Scientist: The target is UDP-3-O-(3-hydroxymyristoyl)glucosamine N-acyltransferase from a candidate division WOR-3 bacterium: MGQGTKIDCLVHIGHNVKIGKNCIIIAQVGIGGSCKIGNSVILAGQVGVKDHIEIGDNSIVYAKSALFKSIPPNAKYSGIPARPHYEVLRVYSKIWHNAKQ

The starting nanobody, numbered sequentially along its chain, is: QVQLQESGGGLVQAGGSLRLSCAASGSIGRILSMGWYRQAPGKLRELVAAINIYGNIYYADSVKGRFTISRDNAKNTVYLQMNSLKAEDTAVYYCNADILIRGDVGNYWGQGTQVTVSS

A model of the two together, with the target as the first chain:
């Protein structure tokens, strides 16, 4: 676990997980085994990370999201399954627009 | 309630410079990162530059050496100094921030500011 990384309460970290420097891991995050978390990664509250996943440097995963695949550096992901955040926002906007009927 | 206000966009000739500003206001918790995205007509929005709470800086390859991101923590403001501007830099530039409020992280966007580089 790298220097400057901060881990909140009730975080589960699986076996053989590597976490870089200056990460912020918020409460109730679960990280599966054999994950590699880069530097300056932010995992917001209640994020789940599947085993054998790599998270690129400077990436953010927003609250209550689930990562099933590795993500590149400098990425912002959300959702279940997690996808690029801007794409997720567009999809949710369309869903709720259709639900107004 | 968080608001991001961009300023500093405009029309400039190729080779010129512009400085963008983005101020965060409202119910601001702890700003974890601020940065700039841009979107040209018909293209996907792309990350240009970002700076996090620890001072780590990212630049897209297309702007390295020409653009400089900086911040003023006292004013909750991020700046983008854009030098040696090219026609390819023409886009709407959006401020983006990740802010920790009451134990969780929110992502916020400004309304965008137009940058137009004429040849």
């Amino acid at each position: 676990m790298g220097q400057g990384t901060k881990i909140d309460c009730l975080v589960h970290i699986g076996h053989n997980v590597k976490i870089g420097k200056n990460c912020i891991i918020i409460a109730q995050v679960g990280i599966g085994g054999s994950c590699k978390i880069g530097n300056s990664v932010i995992l917001a509250g209640q994020v789940g990370v599947k085993d054998h996943i790599e998270i690129g440097d400077n990436s953010i995963v927003y609250a209550k999201s689930a990562l099933f695949k590795s993500i590149p550096p400098n990425a912002k992901y959300s959702g279940i399954p997690a996808r690029p955040h801007y794409e997720v926002l567009r999809v949710y906007s369309k869903i709720w627009h259709n639900a107004k009927q | 309630q968080v608001q991001l206000q961009e300023s500093g966009g405009g029309l400039v000739q190729a080779g010129g410079s512009l400085r963008l500003s983005c101020a965060a206001s409202g119910s601001i918790g702890r700003i974890l990162s601020m940065g700039w995205y841009r979107q040209a007509p018909g293209k996907l929005r792309e990350l240009v530059a970002a700076i996090n709470i620890y001072g780590n800086i990212y630049y897209a390859d297309s702007v390295k050496g020409r653009f400089t991101i900086s911040r003023d923590n006292a004013k909750n403001t991020v700046y983008l100094q854009m030098n040696s501007l090219k026609a390819e830099d023409t886009a709407v530039y959006y401020c983006n921030a990740d802010i920790l409020i009451r134990g969780d992280v929110g992502n916020y966007w400004g309304q965008g500011t137009q940058v137009t580089v004429s040849s």

Colleague: Every structure and binding change here is a computer prediction, not a measurement.

Scientist: The first step changes the binder's Tyr54 to Val, Tyr58 to Asn and Asp98 to Tyr. What do the original residues touch?

Colleague: The CDR2 tyrosines rest against the target's Asn22 and Asn74, respectively. Asp98, in CDR3, contacts the target's Ile60, hydrogen-bonds to Tyr62 and forms a salt bridge with Lys76. Predicted affinity decreases, and no reliable bound arrangement emerges. Losing the rings or the charge pair could each be responsible.

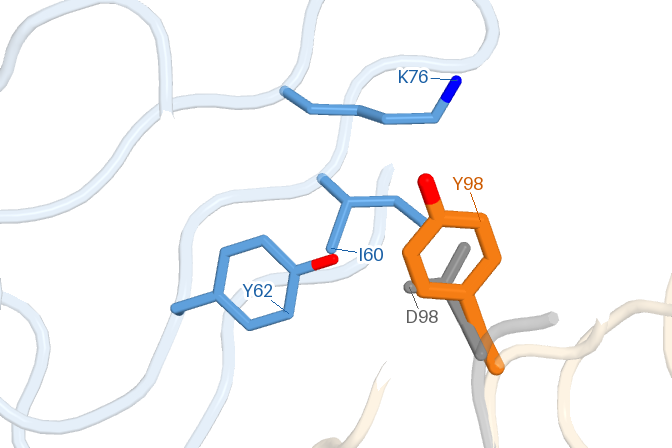
Asp98 to Tyr beside Ile60, Tyr62 and Lys76, with the old side chain gray, the new one orange and target residues blue. These views use one predicted model apiece and draw its polar contacts as dashes; some don't hold up in repeat predictions, and the text doesn't count them.

Scientist: What about Ile101 to Pro, at a CDR3 position with no persistent target contact?

Colleague: That is a predicted loss, with the binder's placement uncertain. Contacts don't explain it, though proline may restrict the loop's shape.

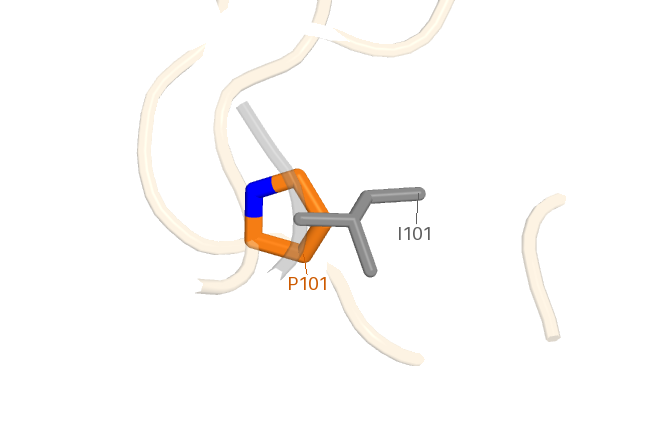
Ile101 to Pro, with no target residue near enough to draw.

Scientist: In CDR2, Asn52 only grazes the target's Ser40 and Asn58. What does Asn52 to Phe do?

Colleague: Predicted affinity increases, so this becomes the baseline. The ring lies against the target's Asn58, probably covering more surface, although the binder's Asp104 loses a hydrogen bond to the target's backbone.

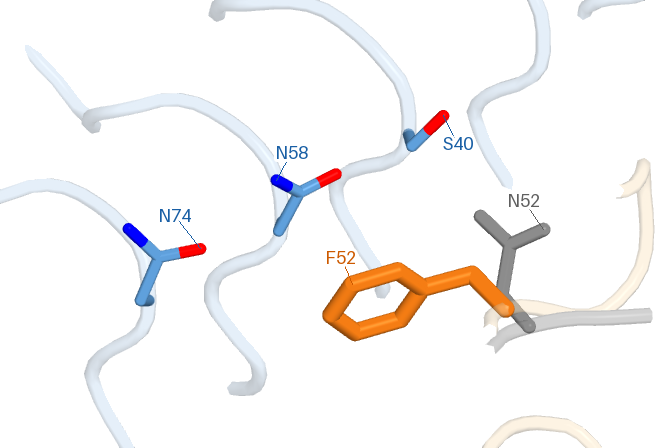
Asn52 to Phe near the target's Ser40, Asn58 and Asn74.

Scientist: Next come Ser33 to Gln in CDR1, Asn56 to Ser in CDR2 and Gly103 to Arg in CDR3.

Colleague: Ser33 brushes the target's Ile60 and Lys76, Asn56 hydrogen-bonds to its Asn58, and Gly103 skims its Ile26. The trio gives a predicted gain and is carried forward. Gln33 and Ser56 behave like their predecessors, while Arg103 pairs with the target's Asp8 and lies along Ile26. The binder's Tyr54 and Asn107 also gain contacts. Arginine's charge and reach plausibly help, but this step cannot apportion credit.

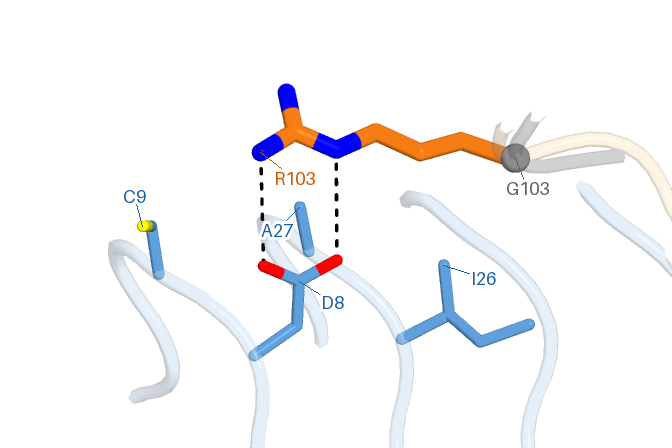
Gly103 to Arg near the target's Asp8, Cys9, Ile26 and Ala27.

Scientist: And Tyr54 to Ile, Tyr58 to His and Asn107 to Thr?

Colleague: Tyr54 now touches the target's Asn22 and Ile24, Tyr58 meets Asn74, and Asn107 in CDR3 hydrogen-bonds to Tyr62 and Tyr86. The result is far inferior by the score, with no dependable pose. Smaller side chains may fail to reach these partners.

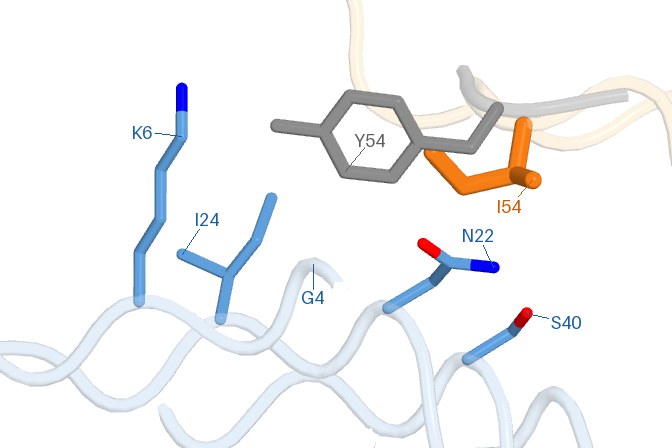
Tyr54 to Ile near the target's Lys6, Asn22, Ile24 and Ser40.

Scientist: How about Leu32 to Met, Ser56 to Asn and Asp98 to Phe?

Colleague: Leu32, in CDR1, sits against the target's Ile42, Ser56 bonds to Asn58, and Asp98 holds Tyr62 and Lys76. This is a large predicted loss, again without a settled placement. Both aromatic replacements for Asp98 remove the charge facing Lys76, a plausible cause, though neither comes alone.

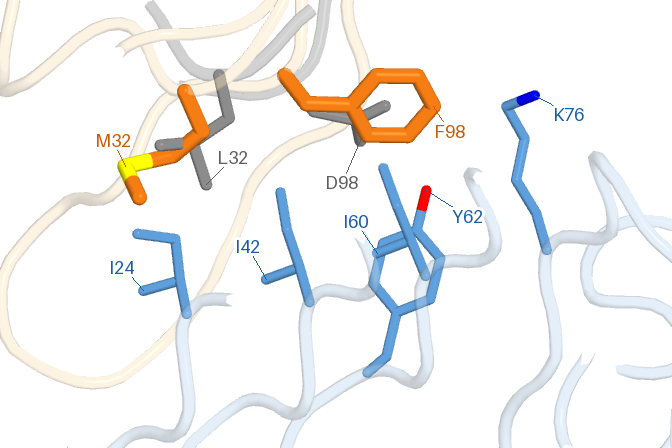
Asp98 to Phe and Leu32 to Met near the target's Ile42, Ile60, Tyr62 and Lys76.

Scientist: Ile53 in CDR2 hardly reaches the target's Ile24. What follows from Ile53 to Arg?

Colleague: It is expected to be a weaker binder. Arg53 reaches Ile24, but the binder's Tyr54 loses that contact. At the target's Tyr86, the binder's Asn107 and Trp109 let go while Arg45 moves in. The rearrangement may cost more than it adds.

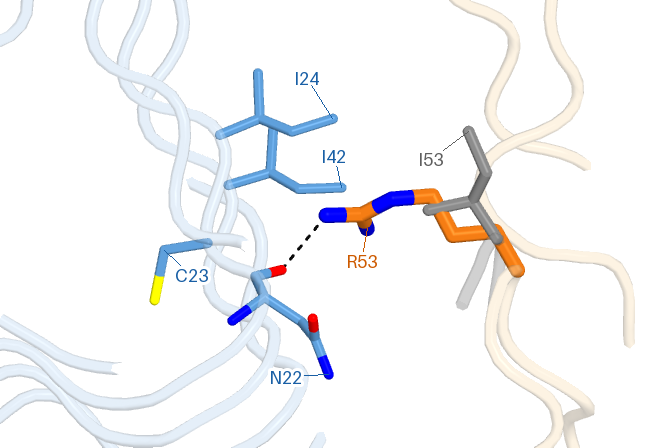
Ile53 to Arg near the target's Asn22, Ile24 and Ile42.

Scientist: Take Leu32 to Phe, Phe52 to Ile and Leu100 to Phe.

Colleague: Leu32 and Phe52 contact the target's Ile42 and Asn58, and Leu100 in CDR3 grazes Ile26. Predicted affinity decreases. Phe32 adds contact with Ile24, Ile52 retains Asn58 and Phe100 presses on Ile26. However, the binder's Ser56 loses its hydrogen bond, and Tyr54 and Asp98 lose some packing. The reshaped side chains may displace useful contacts.

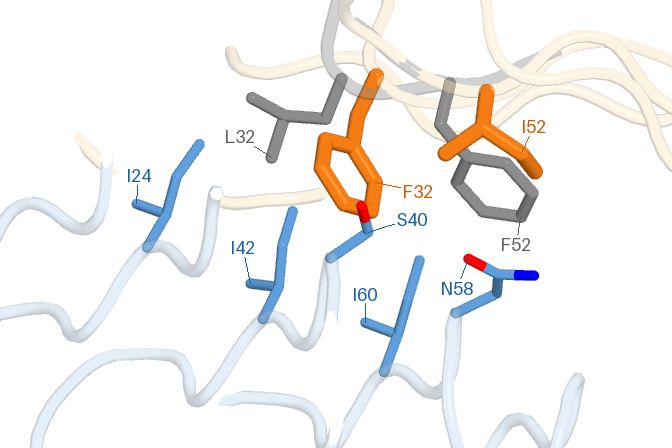
Leu32 to Phe and Phe52 to Ile near the target's Ile24, Ile42 and Asn58.

Scientist: Suppose we apply Phe52 to Asn, Ser56 to Asn and Arg103 to Gly.

Colleague: Phe52 and Ser56 share the target's Asn58, while Arg103 engages Asp8 and Ile26. These reversions are predicted to be very damaging. The asparagines hydrogen-bond to the target's Asn58 and Ser40, but apparently cannot make up for the missing ring and salt bridge.

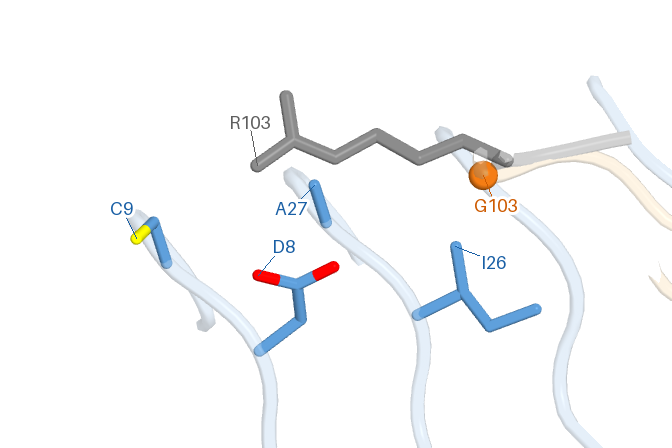
Arg103 to Gly near the target's Asp8 and Ile26.

Scientist: What if Arg103 to Tyr is the only substitution at that Asp8 and Ile26 patch?

Colleague: That gives a predicted loss. Tyrosine only brushes the target's Ile26 and Gly45 and cannot form the salt bridge, suggesting that bulk cannot stand in for positive charge.

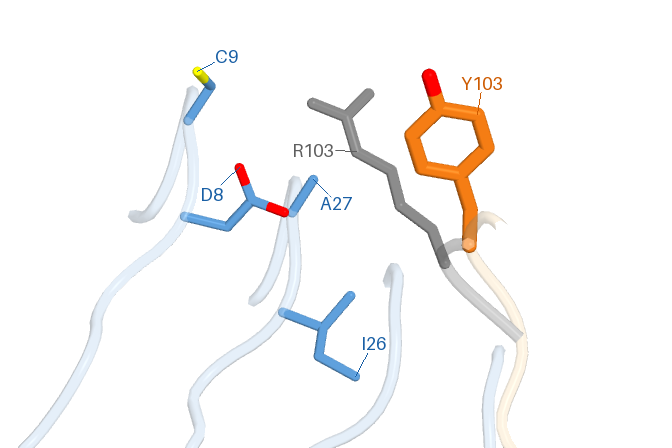
Arg103 to Tyr near the target's Asp8 and Ile26.

Scientist: And Phe52 to Asn alone, where the ring meets the target's Asn58?

Colleague: It is inferior by the score. Asparagine makes only glancing contact with Ser40 and Asn58, which supports a contribution from the ring itself.

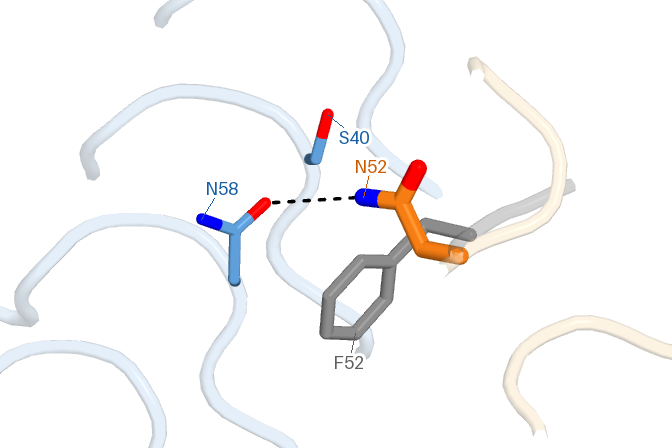
Phe52 to Asn beside the target's Ser40 and Asn58.

Scientist: Asn107 hydrogen-bonds to the target's Tyr62 and Tyr86. How does Asn107 to Asp fare?

Colleague: It is predicted to be advantageous and becomes the baseline. Asp107 nestles against both tyrosines, keeps the bond to Tyr86 and adds a salt bridge with the target's Lys76. Its shape is nearly unchanged, so charge is the likely benefit.

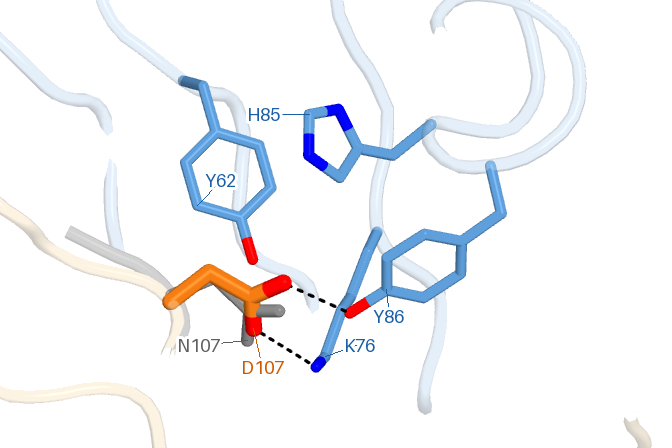
Asn107 to Asp among the target's Tyr62, Lys76, His85 and Tyr86.

Scientist: With that residue touching Lys76 and both tyrosines, what about Asp107 to Ser?

Colleague: Predicted affinity decreases sharply. Serine bonds to Tyr62 but engages neither Lys76 nor Tyr86, and the binder's Tyr37 also loses Tyr86. A small, neutral polar group seems insufficient.

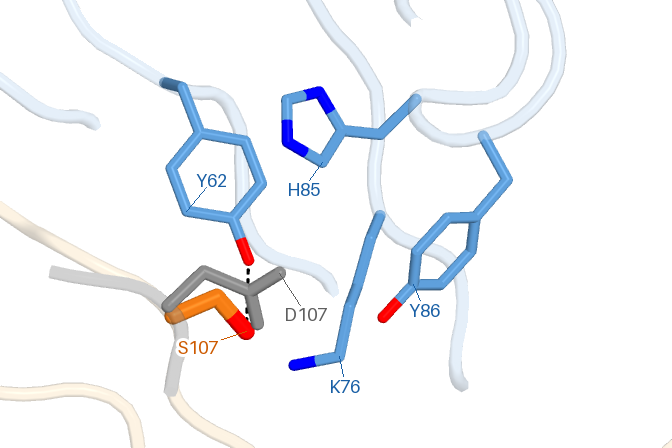
Asp107 to Ser near the target's Tyr62, Lys76 and Tyr86.

Scientist: And Asp107 to Ile, facing the same partners?

Colleague: That is another large predicted loss. Isoleucine contacts the target's Tyr62 and His85 but offers neither salt bridge nor hydrogen bond, so nonpolar packing appears a poor exchange.

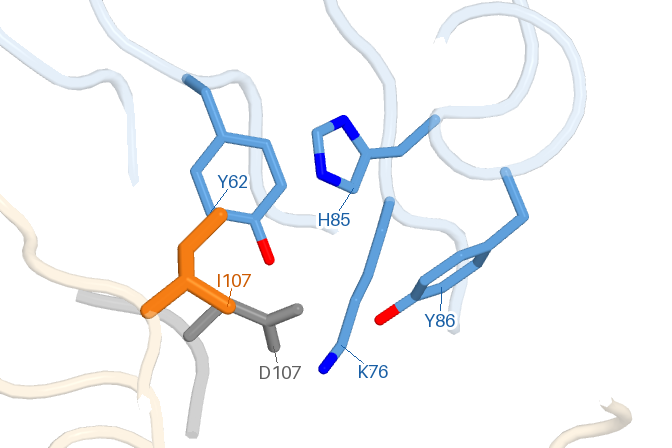
Asp107 to Ile near the target's Tyr62, Lys76, His85 and Tyr86.

Scientist: Consider Phe52 to Leu, Ser56 to Thr and Arg103 to Gln.

Colleague: The first two originals engage the target's Asn58, and the arginine holds Asp8 and Ile26. The variant is expected to be a much weaker binder. Leu52 shifts to the target's Ser40, Thr56 makes no hydrogen bond, and neutral Gln103 has only faint contacts. All three losses probably matter, though they aren't separated here.

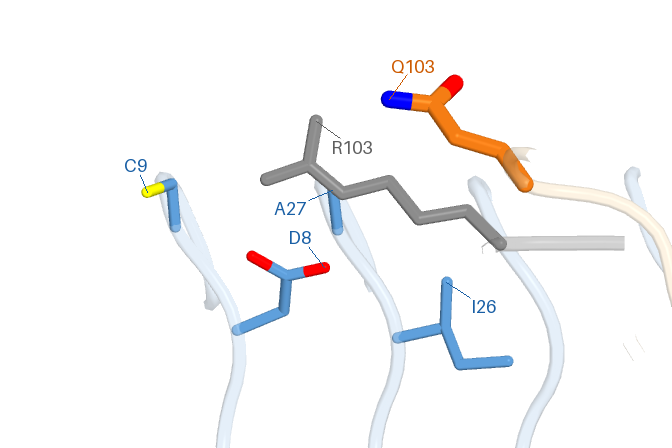
Arg103 to Gln near the target's Asp8, Ile26 and Ala27.

Scientist: What of Arg30 to Ser, Leu32 to Phe and Leu100 to Asn?

Colleague: Arg30, in CDR1, lies near the target's similarly charged Lys6, Leu32 meets Ile42, and Leu100 skims Ile26. Together the substitutions are far inferior by the score. Phe32 reaches both Ile24 and Ile42, while Ser30 and Asn100 make no lasting contact. The binder's Tyr37 and Arg103 lose packing, which may outweigh any relief from repulsion.

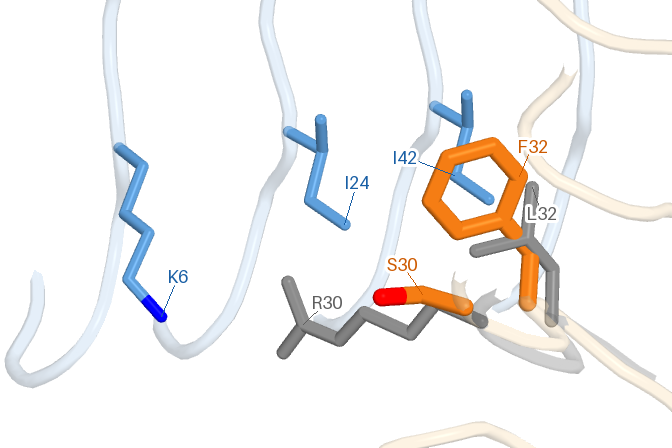
Leu32 to Phe and Arg30 to Ser near the target's Lys6, Ile24 and Ile42.

Scientist: And Arg30 to Ile, Ile53 to Arg and Arg102 to Gly?

Colleague: Arg30 is still near the target's Lys6, while Ile53 and CDR3's Arg102 now have no stable partner. Predicted affinity increases, and the set is kept. None of the new residues makes a steady contact, but the binder's Leu100 settles against the target's Ile24. Relieving repulsion may help, although Ser30 also does so in an inferior combination. Arg53 alone is a predicted loss on an earlier baseline, so no single substitution earns the credit.

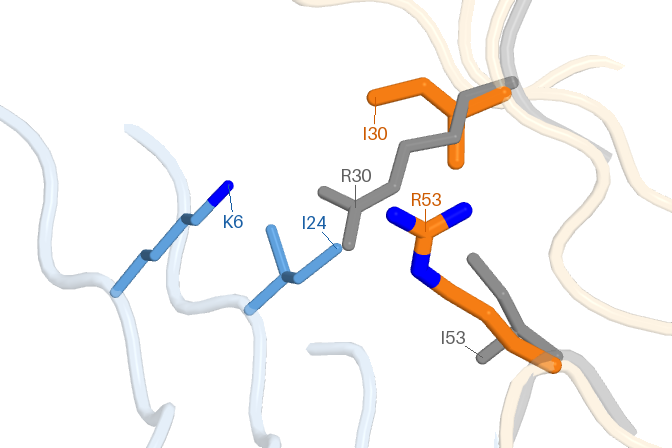
Arg30 to Ile and Ile53 to Arg near the target's Lys6 and Ile24.

Scientist: Which design comes out best overall?

Colleague: That one, with a confidently modelled interface and a large predicted gain over the start: QVQLQESGGGLVQAGGSLRLSCAASGSIGIILQMGWYRQAPGKLRELVAAIFRYGSIYYADSVKGRFTISRDNAKNTVYLQMNSLKAEDTAVYYCNADILIGRDVGDYWGQGTQVTVSS

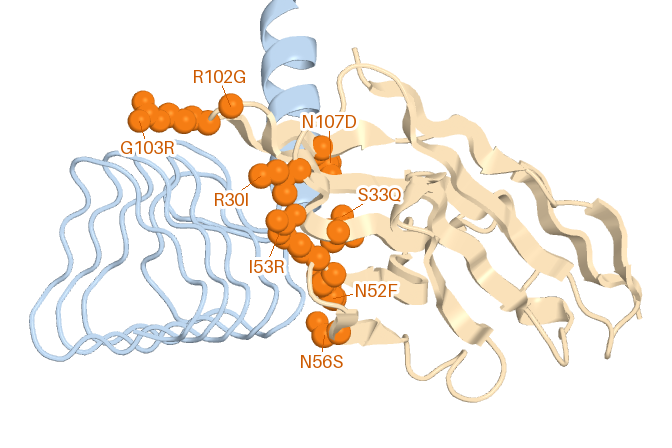
The final complex, with the target pale blue, the binder pale orange and side chains differing from the start as orange spheres.

Scientist: So what does this target want from a binder?

Colleague: The predictions favor matched charges in CDR3: Asp98 and Asp107 facing the target's Lys76 and neighbouring tyrosines, and Arg103 reaching its Asp8. In CDR2, they favor a ring at position 52 against the target's Asn58, with Ser56 hydrogen-bonding alongside. Single substitutions support positions 52, 103 and 107 most directly.

The modelled interface also rests on the binder's Tyr54 and Tyr58 against target asparagines, Leu32 and Leu100 against target isoleucines, and framework Tyr37 and Trp109 against Tyr86. The predictions disfavor neutral residues at 103 or 107, proline at 101, and combinations that replace Asp98 or the CDR2 tyrosines or put Phe at 32.